The binder, an antibody Fv, covers a mostly helical face of a DEK-C domain-containing protein from Sapindales. Along one helix, hydrophobic side chains lie among glutamates, lysine and arginine, and a neighbouring loop extends the surface.

Target: MEVEIDKKTKREIKKTVKKILKGCSLNTMTEKSVREKASAELDLDIDLNDASYKAIVSECVEEFLVKAKAESEEKRAQLQRPTTT

Starting design: VH: EVQLQESGPSLVKPSQTLSLTCSVTGDSITRNYWSWIRKFPGNKLEYMGYISYKGNTYYHPSLKSRISITRDTSKNQHYLQLSSVTTEDTATYYCANLSYGYWGEGTLVTVSA VL: DIVLTQSPATLSVTPGDSVSLSCRASQSVELFFHWYQQKSHESPRLLIKYASMLNSGIPSRFSGSGSGTDFTLSINSVETEDFGMYFCQQDDITPYTFGGGTKLEIK

In silico complex, binder last:
């Protein structure tokens, strides 16, 4: 069934993108570079054919950055926090 | 749909404390971090500080002696207090969630005798 | 503090032109860099997040590029609704800062 294959492909894209993101330098990372690396690793042309695959990559990249930022901001706020004793 | 709305007095006298409320609907203020930003006459934006998802705060160093950001999670609101205001604190005040680009409508606060 | 320097200060164009707006950071801010539009009497509207990611609901004629210190907002075929102020913003290094803005106006 095309729907079941598509769901499996989407899960593989998420898994691959999360792995790629852990290895990226934030100075040079772009969504495009992540898509290119995922396309090569999966042997799947994410850019050319299915907009839903691009959307999955974008969502994964954003989730990664938002989570990392929230954790960083919590740590920063803790360092500025006055002692409570 | 996430919405933020600032509320509070539009006129504050010098030396008093500016107090604003940000009411948030559509998301919980215990997620991510929530910010206050002000826009001065002349369109200059200044980041004031944030409250984190655990309720810890970060303040701009130039404001740290005068600013307090707090929250009430049961009301889904966070609050700005800026003490000892002068006419230089006249600005439009925004609450925002910068991770998603959600901004309130802004409220103009004028500091005048 | 990280200074974000936007250029040009004003950009006068005819609808249908394609334009680029520049923002330079005084030191690297990685990808924690964003572009906003603000029209008169409105709140800032997030256009581009994390340097190059189009925000939901933003027309595809908007795009962002760059990393580190040099960032560009591009608008392909400017439409009449695009005129207004544009700000860059960084939230990598505290205190977080905004650019001084570029006014996009009709020629």
């Amino acid at each position: 069934m095309e729907v079941e294959i598509d769901k499996k492909t989407k899960r593989e894209i998420k898994k691959t993108v999360k792995k790629i993101l852990k290895g990226c330098s934030l100075n040079t990372m772009t969504e495009k570079s992540v898509r290119e690396k995922a396309s090569a690793e999966l042997d799947l042309d994410i850019d050319l054919n299915d907009a839903s695959y691009k959307a999955i990559v974008s969502e994964c990249v954003e989730e990664f950055l938002v989570k990392a930022k929230a954790e960083s901001e919590e740590k920063r706020a803790q360092l500025q926090r006055p002692t409570t004793t | 749909e996430v919405q933020l709305q600032e509320s509070g007095p539009s006129l504050v006298k010098p030396s008093q404390t500016l107090s604003l409320t940000c009411s948030v609907t559509g998301d919980s203020i215990t997620r991510n971090y929530w910010s206050w930003i002000r826009k001065f006459p002349g369109n200059k934006l200044e980041y004031m500080g944030y409250i984190s998802y655990k309720g810890n705060t970060y303040y701009h160093p130039s404001l740290k002696s005068r600013i307090s950001i707090t929250r009430d999670t049961s009301k889904n609101q966070h609050y700005l207090q800026l003490s000892s205001v002068t006419t230089e604190d006249t600005a439009t005040y925004y609450c925002a969630n910068l991770s998603y680009g959600y901004w309130g409508e802004g409220t103009l606060v004028t500091v005048s005798a | 503090d990280i200074v974000l320097t936007q250029s040009p200060a004003t950009l006068s164009v005819t609808p249908g032109d394609s334009v680029s707006l520049s923002c330079r950071a005084s030191q690297s801010v990685e990808l924690f860099f964003h572009w906003y539009q603000q029209k008169s009497h409105e709140s800032p509207r997030l256009l581009i997040k994390y340097a190059s990611m189009l925000n939901s609901g933003i027309p595809s004629r908007f795009s962002g590029s760059g990393s580190g210190t040099d960032f560009t907002l591009s608008i392909n075929s400017v439409e009449t609704e695009d005129f207004g102020m544009y700000f860059c913003q960084q939230d990598d290094i505290t205190p977080y800062t905004f650019g001084g803005g570029t006014k996009l106006e009709i020629k």

Numbering is sequential along each chain and follows no antibody scheme. Binder residues are marked VH or VL, and unmarked residues belong to the target. Initially, VL covers the loop at L26 and M29 and the helix from S58 to R76, while VH meets the stretch from V66 to R81.

All structures and outcomes here come from computed predictions, not measurements. Each mutant is made from, and compared with, the working design, meaning the best one so far.

Q: What does VL F32W do to the starting design?

A: It improves the modelled interface and is carried forward. The phenylalanine in CDR-L1 rests against L26 and K69. Tryptophan keeps both and also reaches L65, suggesting that its larger ring better fills the hydrophobic space between loop and helix. VL Y96 loses its hydrogen bond to K69.

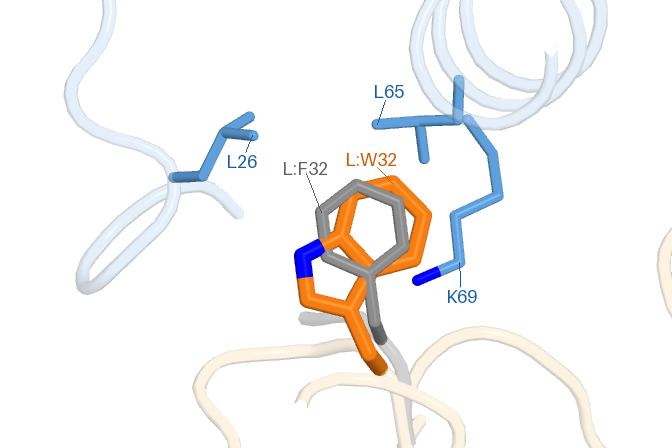
VL F32W, with the old side chain in gray, the new one in orange and target residues L26, L65 and K69 in blue. Only one of the repeated predictions is pictured each time, with dashes for its possible hydrogen bonds; some don't hold up in repeat predictions, and the text doesn't count them.

Q: How does VL E30Y fare in the same loop?

A: It performs about equally in silico and is not kept. Glutamate and tyrosine both lie against N27, so the ring finds no new partner, and VL Y96 loses a hydrogen bond to R76. The negative charge here seems dispensable.

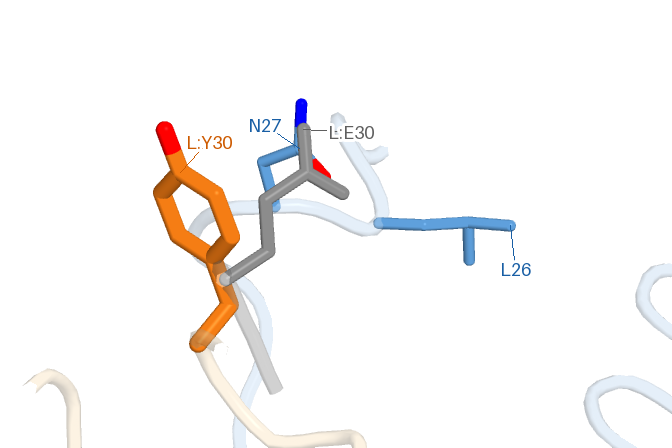
VL E30Y beside target residues L26 and N27.

Q: What follows from VH Y53L in CDR-H2?

A: The modelled interface holds steady, and tyrosine stays. Its ring touches A70 and E74. Leucine still touches A70, while its backbone and that of VH K54 form hydrogen bonds to E74, which may offset the lost ring contact.

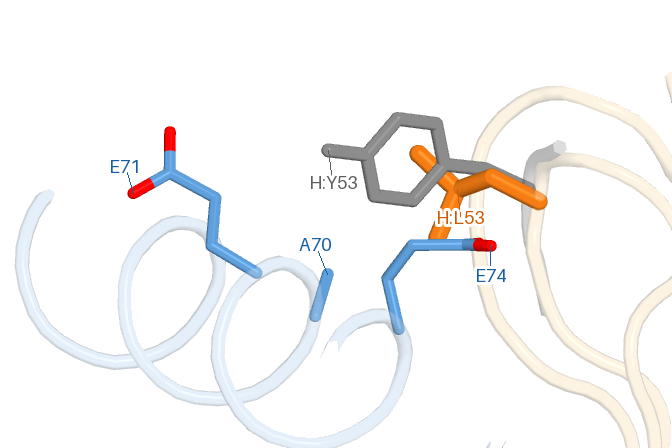
VH Y53L with target residues A70, E71 and E74.

Q: What is the effect of VL K49N, a framework edit?

A: It is predicted to weaken binding greatly and is discarded. Lysine lies against E62 and forms a salt bridge with it. With asparagine, the binder cannot be placed reliably, so there are no new contacts to read. The short, neutral amide probably lacks both the reach and the charge that E62 calls for.

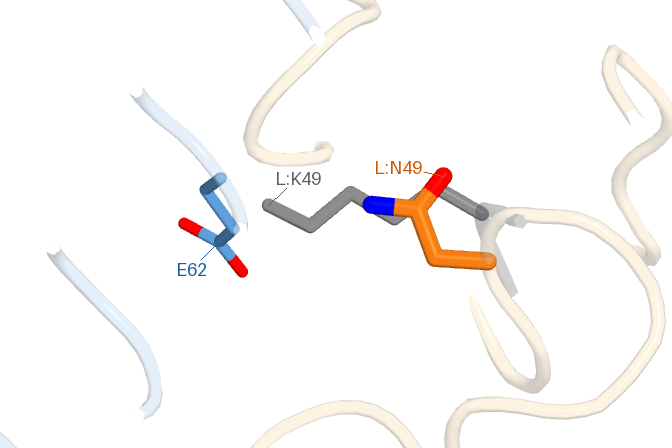
VL K49N and target residue E62.

Q: How does VH N32D + VH N56D + VL T94L compare?

A: This mutant underperforms in silico and is set aside. VH N56 in CDR-H2 hydrogen-bonds to E74 and R81 and touches A77, whereas aspartate holds no stable contact, perhaps because E74 repels it. VH D32 in CDR-H1 loses a faint contact with V66 and A70. In CDR-L3, threonine sits against R76, but VL L94 only grazes it and E73. VH K54 gains a salt bridge to E74, while VH S52 loses its hydrogen bond there. No single edit can be blamed.

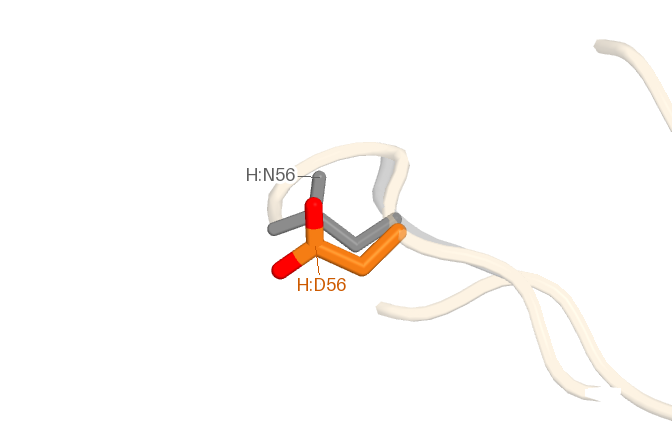
VH N56D, with the old binder laid onto the new pose and no target residue near enough to draw.

Q: What happens with VH T57F + VH Y59H + VL L31W?

A: Predicted binding is essentially unchanged, so the working design stands. In CDR-L1, VL L31 touches M29 and L65. Tryptophan adds L26, T30, E31 and V61, with a hydrogen bond to the L26 backbone. In CDR-H2, VH F57 only brushes A77 and Q80, as threonine does. VH H59 keeps the backbone hydrogen bond to Q80 and leans on that residue, while VH K64 leaves it. The contacts do not explain why the broader footprint brings no gain.

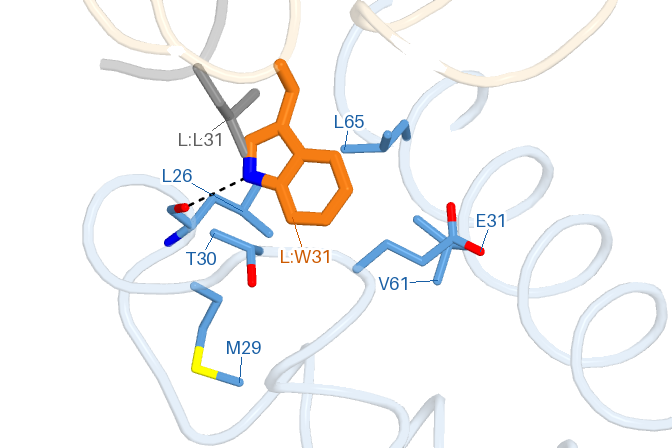
VL L31W among target residues L26, M29, T30, E31, V61 and L65.

Q: Where does VH S52Q + VH Y100F leave the interface?

A: The modelled interface deteriorates sharply, and neither edit is kept. VH S52 in CDR-H2 hydrogen-bonds to E74, and VH Y100 in CDR-H3 covers V66. Neither replacement keeps a lasting contact, and VH Y53 comes away from A70 and E74. Glutamine may be too long for the serine's place, or the tyrosine hydroxyl may matter, but this pair cannot separate the two.

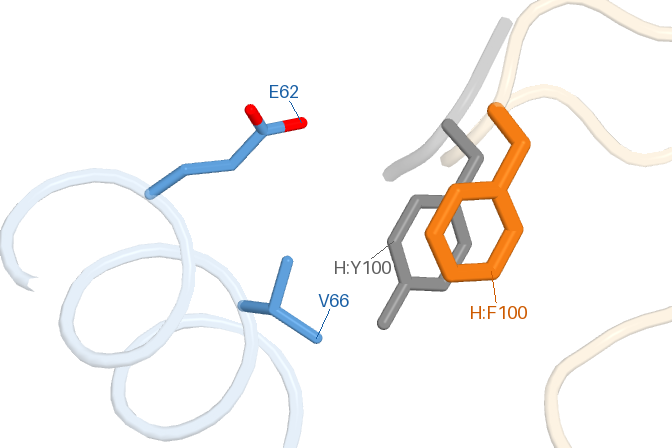
VH Y100F with target residues E62 and V66.

Q: What comes of VH N32D + VL E30L + VL S52E?

A: The mutant outperforms in silico and becomes the working design. In CDR-L2, VL S52 has no regular partner, whereas glutamate just reaches T30, E31 and K32, whose positive charge may attract it. VL L30 retains the contact with N27, and VH D32 still skims V66 and A70. Elsewhere, VH Y100 gains E62 and the VH K54 backbone bonds to E74, though VL W32 loses L26. The credit belongs to the set.

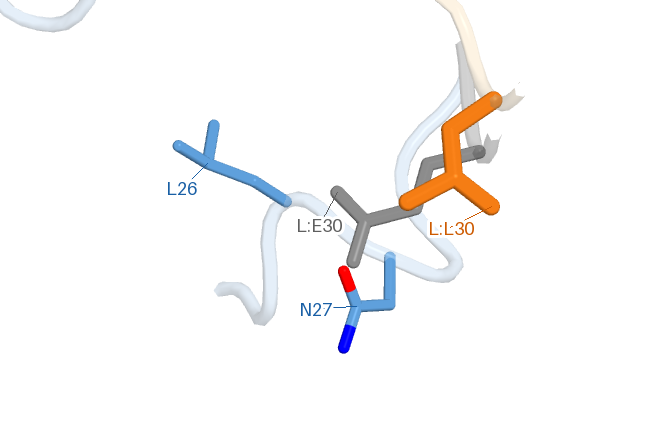
VL E30L beside target residues L26 and N27.

Q: What does VH N56T do on its own?

A: It is predicted to weaken binding, so asparagine stays. Threonine gives up the hydrogen bonds to E74 and R81 and the contact with A77, and VH Y50 loses contacts with E73. Since neutral threonine disengages just as aspartate does, charge cannot be the whole explanation. More likely, this pose benefits from an amide that both donates and accepts hydrogen bonds at the right distance.

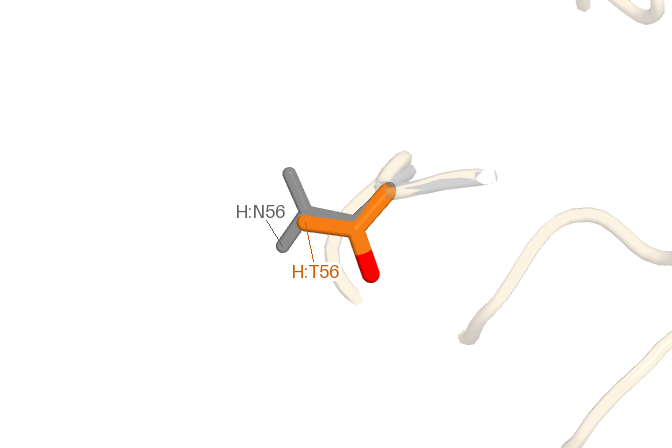
VH N56T, with the old binder overlaid on the new pose and no target residue within drawing range.

Q: How does VL T94V fare?

A: It comes out about level in silico and is not adopted. Valine has nearly the shape of threonine and rests against R76 as it does, so the hydroxyl appears unnecessary. Changes elsewhere may cancel: VL Y96, for example, gains a hydrogen bond to K69 but no longer leans on E73.

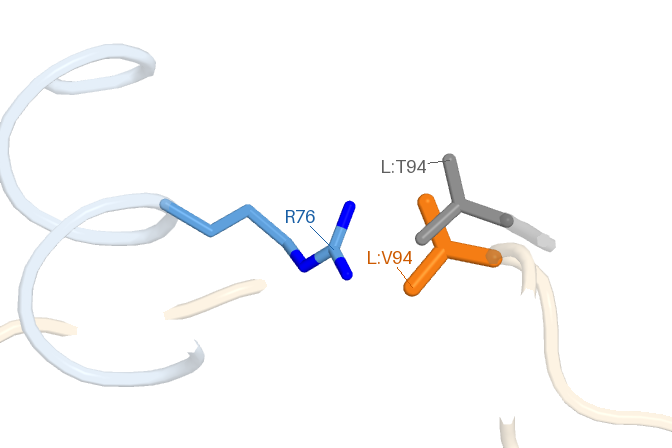
VL T94V next to target residue R76.

Q: And what about VL D91Y + VL T94V?

A: The pair is predicted to strengthen binding, and both edits are carried forward. VL V94 again meets R76. In the same loop, VL Y91 keeps the aspartate's contact and backbone hydrogen bond with K69. The VL D92 backbone now bonds to K69 too, VH K54 forms a salt bridge with E74, and VL E52 settles against T30, although VH Y33 and VH Y50 lose some contacts. Because valine alone is neutral, tyrosine probably drives the gain, perhaps by shifting how the binder sits.

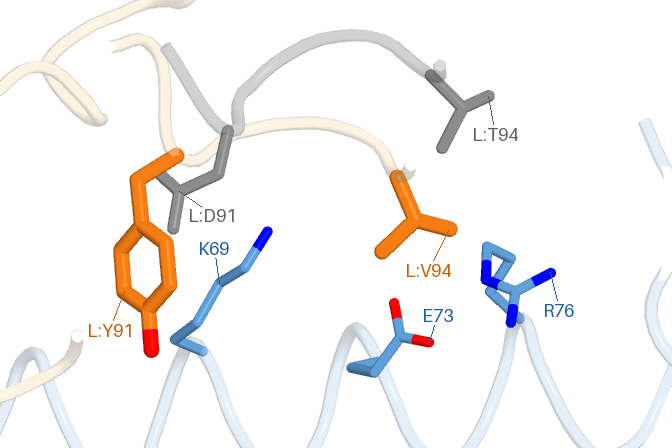
VL D91Y + VL T94V with target residues K69, E73 and R76.

Q: What is the effect of VL D92N?

A: The modelled interface deteriorates, and the edit is dropped. The backbone hydrogen bond to K69 disappears, leaving asparagine only glancing contact with K69 and R76. A negative charge plausibly helps hold CDR-L3 near these basic residues.

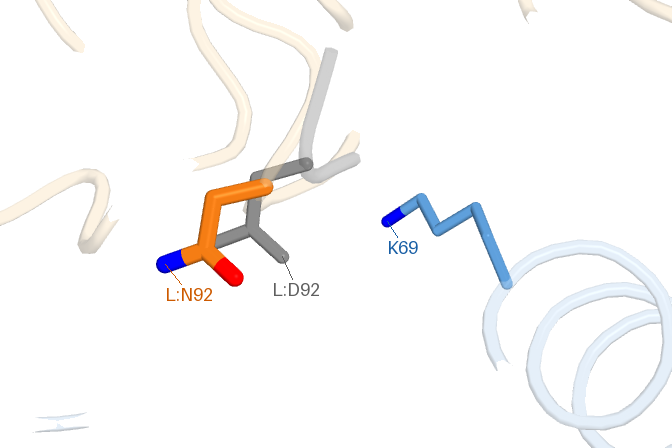
VL D92N near target residue K69.

Q: How does VH Y33F + VL W32F + VL V94T compare?

A: It underperforms in silico, leaving the working design as it is. VL F32 keeps L65 and K69 but loses the tryptophan's reach to L26 and A68. In CDR-H1, VH F33 stays on E73 and trades A70 for K69. VL T94 adds a hydrogen bond to R76, while VH K54 loses its salt bridge to E74. The smaller ring at VL 32 is a reasonable suspect, given the earlier single edit there, but it is not isolated here.

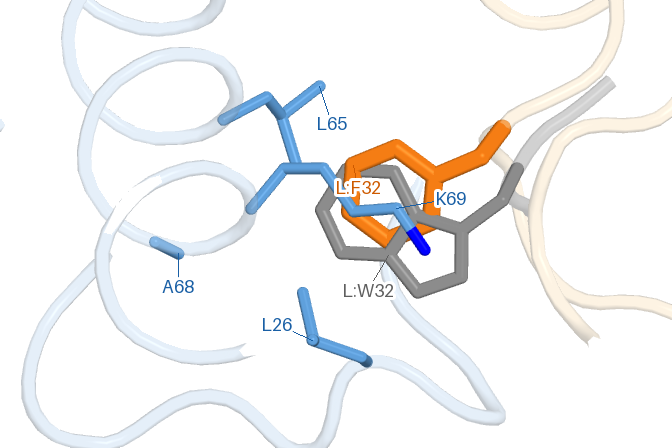
VL W32F with target residues L26, L65, A68 and K69.

Q: What results from VH Y100R + VL D92N + VL Y96W?

A: Binding is predicted to weaken, and none of the edits is kept. VH Y100 touches E62 and V66, and arginine keeps V66 while forming a salt bridge with E62. Next door, VH S99 loses V66. In CDR-L3, VL W96 meets E73 in place of K69, and VL N92 this time retains the backbone hydrogen bond to K69. VL D92N is unfavorable alone, so the merits of the other edits remain unknown.

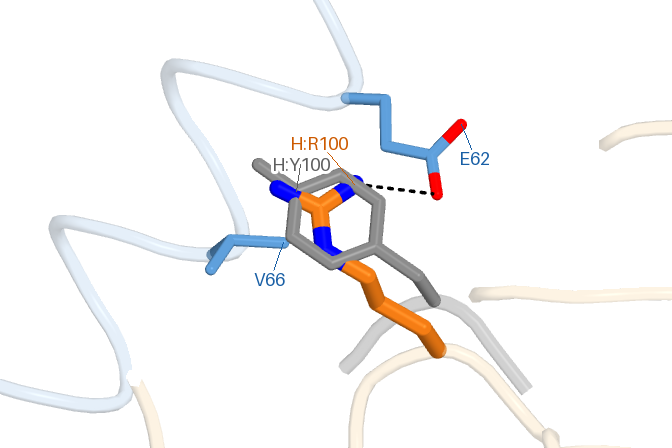
VH Y100R with target residues E62 and V66.

Q: What does VH Y100F do by itself?

A: It underperforms in silico, so tyrosine remains. Both rings lie against E62 and V66, and the contacts do not explain the difference. The hydroxyl may suit the polar surroundings of E62.

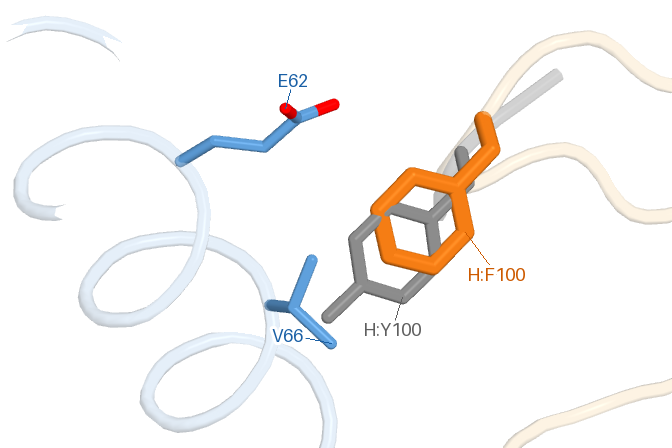
VH Y100F beside target residues E62 and V66.

The best design overall carries VH N32D + VL E30L + VL F32W + VL S52E + VL D91Y + VL T94V. It far outperforms the starting design in silico, and its interface is predicted with confidence.

Final design: VH: EVQLQESGPSLVKPSQTLSLTCSVTGDSITRDYWSWIRKFPGNKLEYMGYISYKGNTYYHPSLKSRISITRDTSKNQHYLQLSSVTTEDTATYYCANLSYGYWGEGTLVTVSA VL: DIVLTQSPATLSVTPGDSVSLSCRASQSVLLWFHWYQQKSHESPRLLIKYAEMLNSGIPSRFSGSGSGTDFTLSINSVETEDFGMYFCQQYDIVPYTFGGGTKLEIK

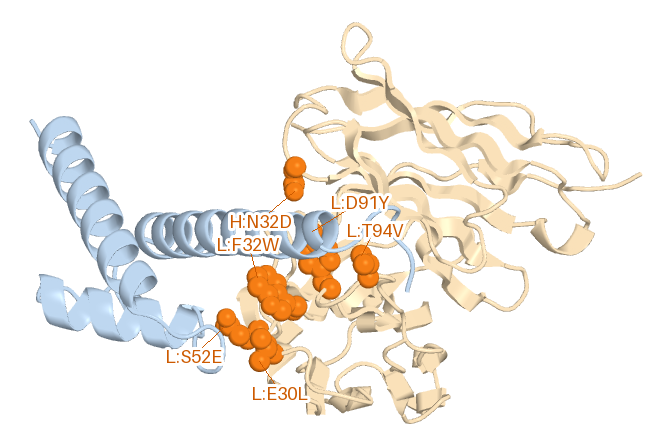
The whole final complex, with the target in pale blue, the binder in pale orange and side chains that differ from the start as orange spheres.

Against this target, the predictions favor aromatic cover over the middle of the helix, with complementary charges around it. They prefer tryptophan at VL 32, spanning L26, L65, A68 and K69, and tyrosine at VH 100, over E62 and V66. Around K69, they favor tyrosine at VL 91, tested only alongside VL V94, and aspartate at VL 92. Lysine at VL 49 pairs with E62. In the final model, VH K54 likewise pairs with E74, while VH Y33 and VH Y50 meet E73.

VL 30 and VH 53 appear more tolerant, and VL 94 accepts valine or threonine. VL E52, beside T30 and E31, is supported only as part of a set.

The predictions argue most strongly against VL K49N and the pair VH S52Q + VH Y100F. They also disfavor removing the charge of VL D92 or the hydroxyl of VH Y100, and replacing VH N56, although its contacts do not persist in the final model. A bulkier side chain or an added salt bridge does not by itself ensure stronger predicted binding.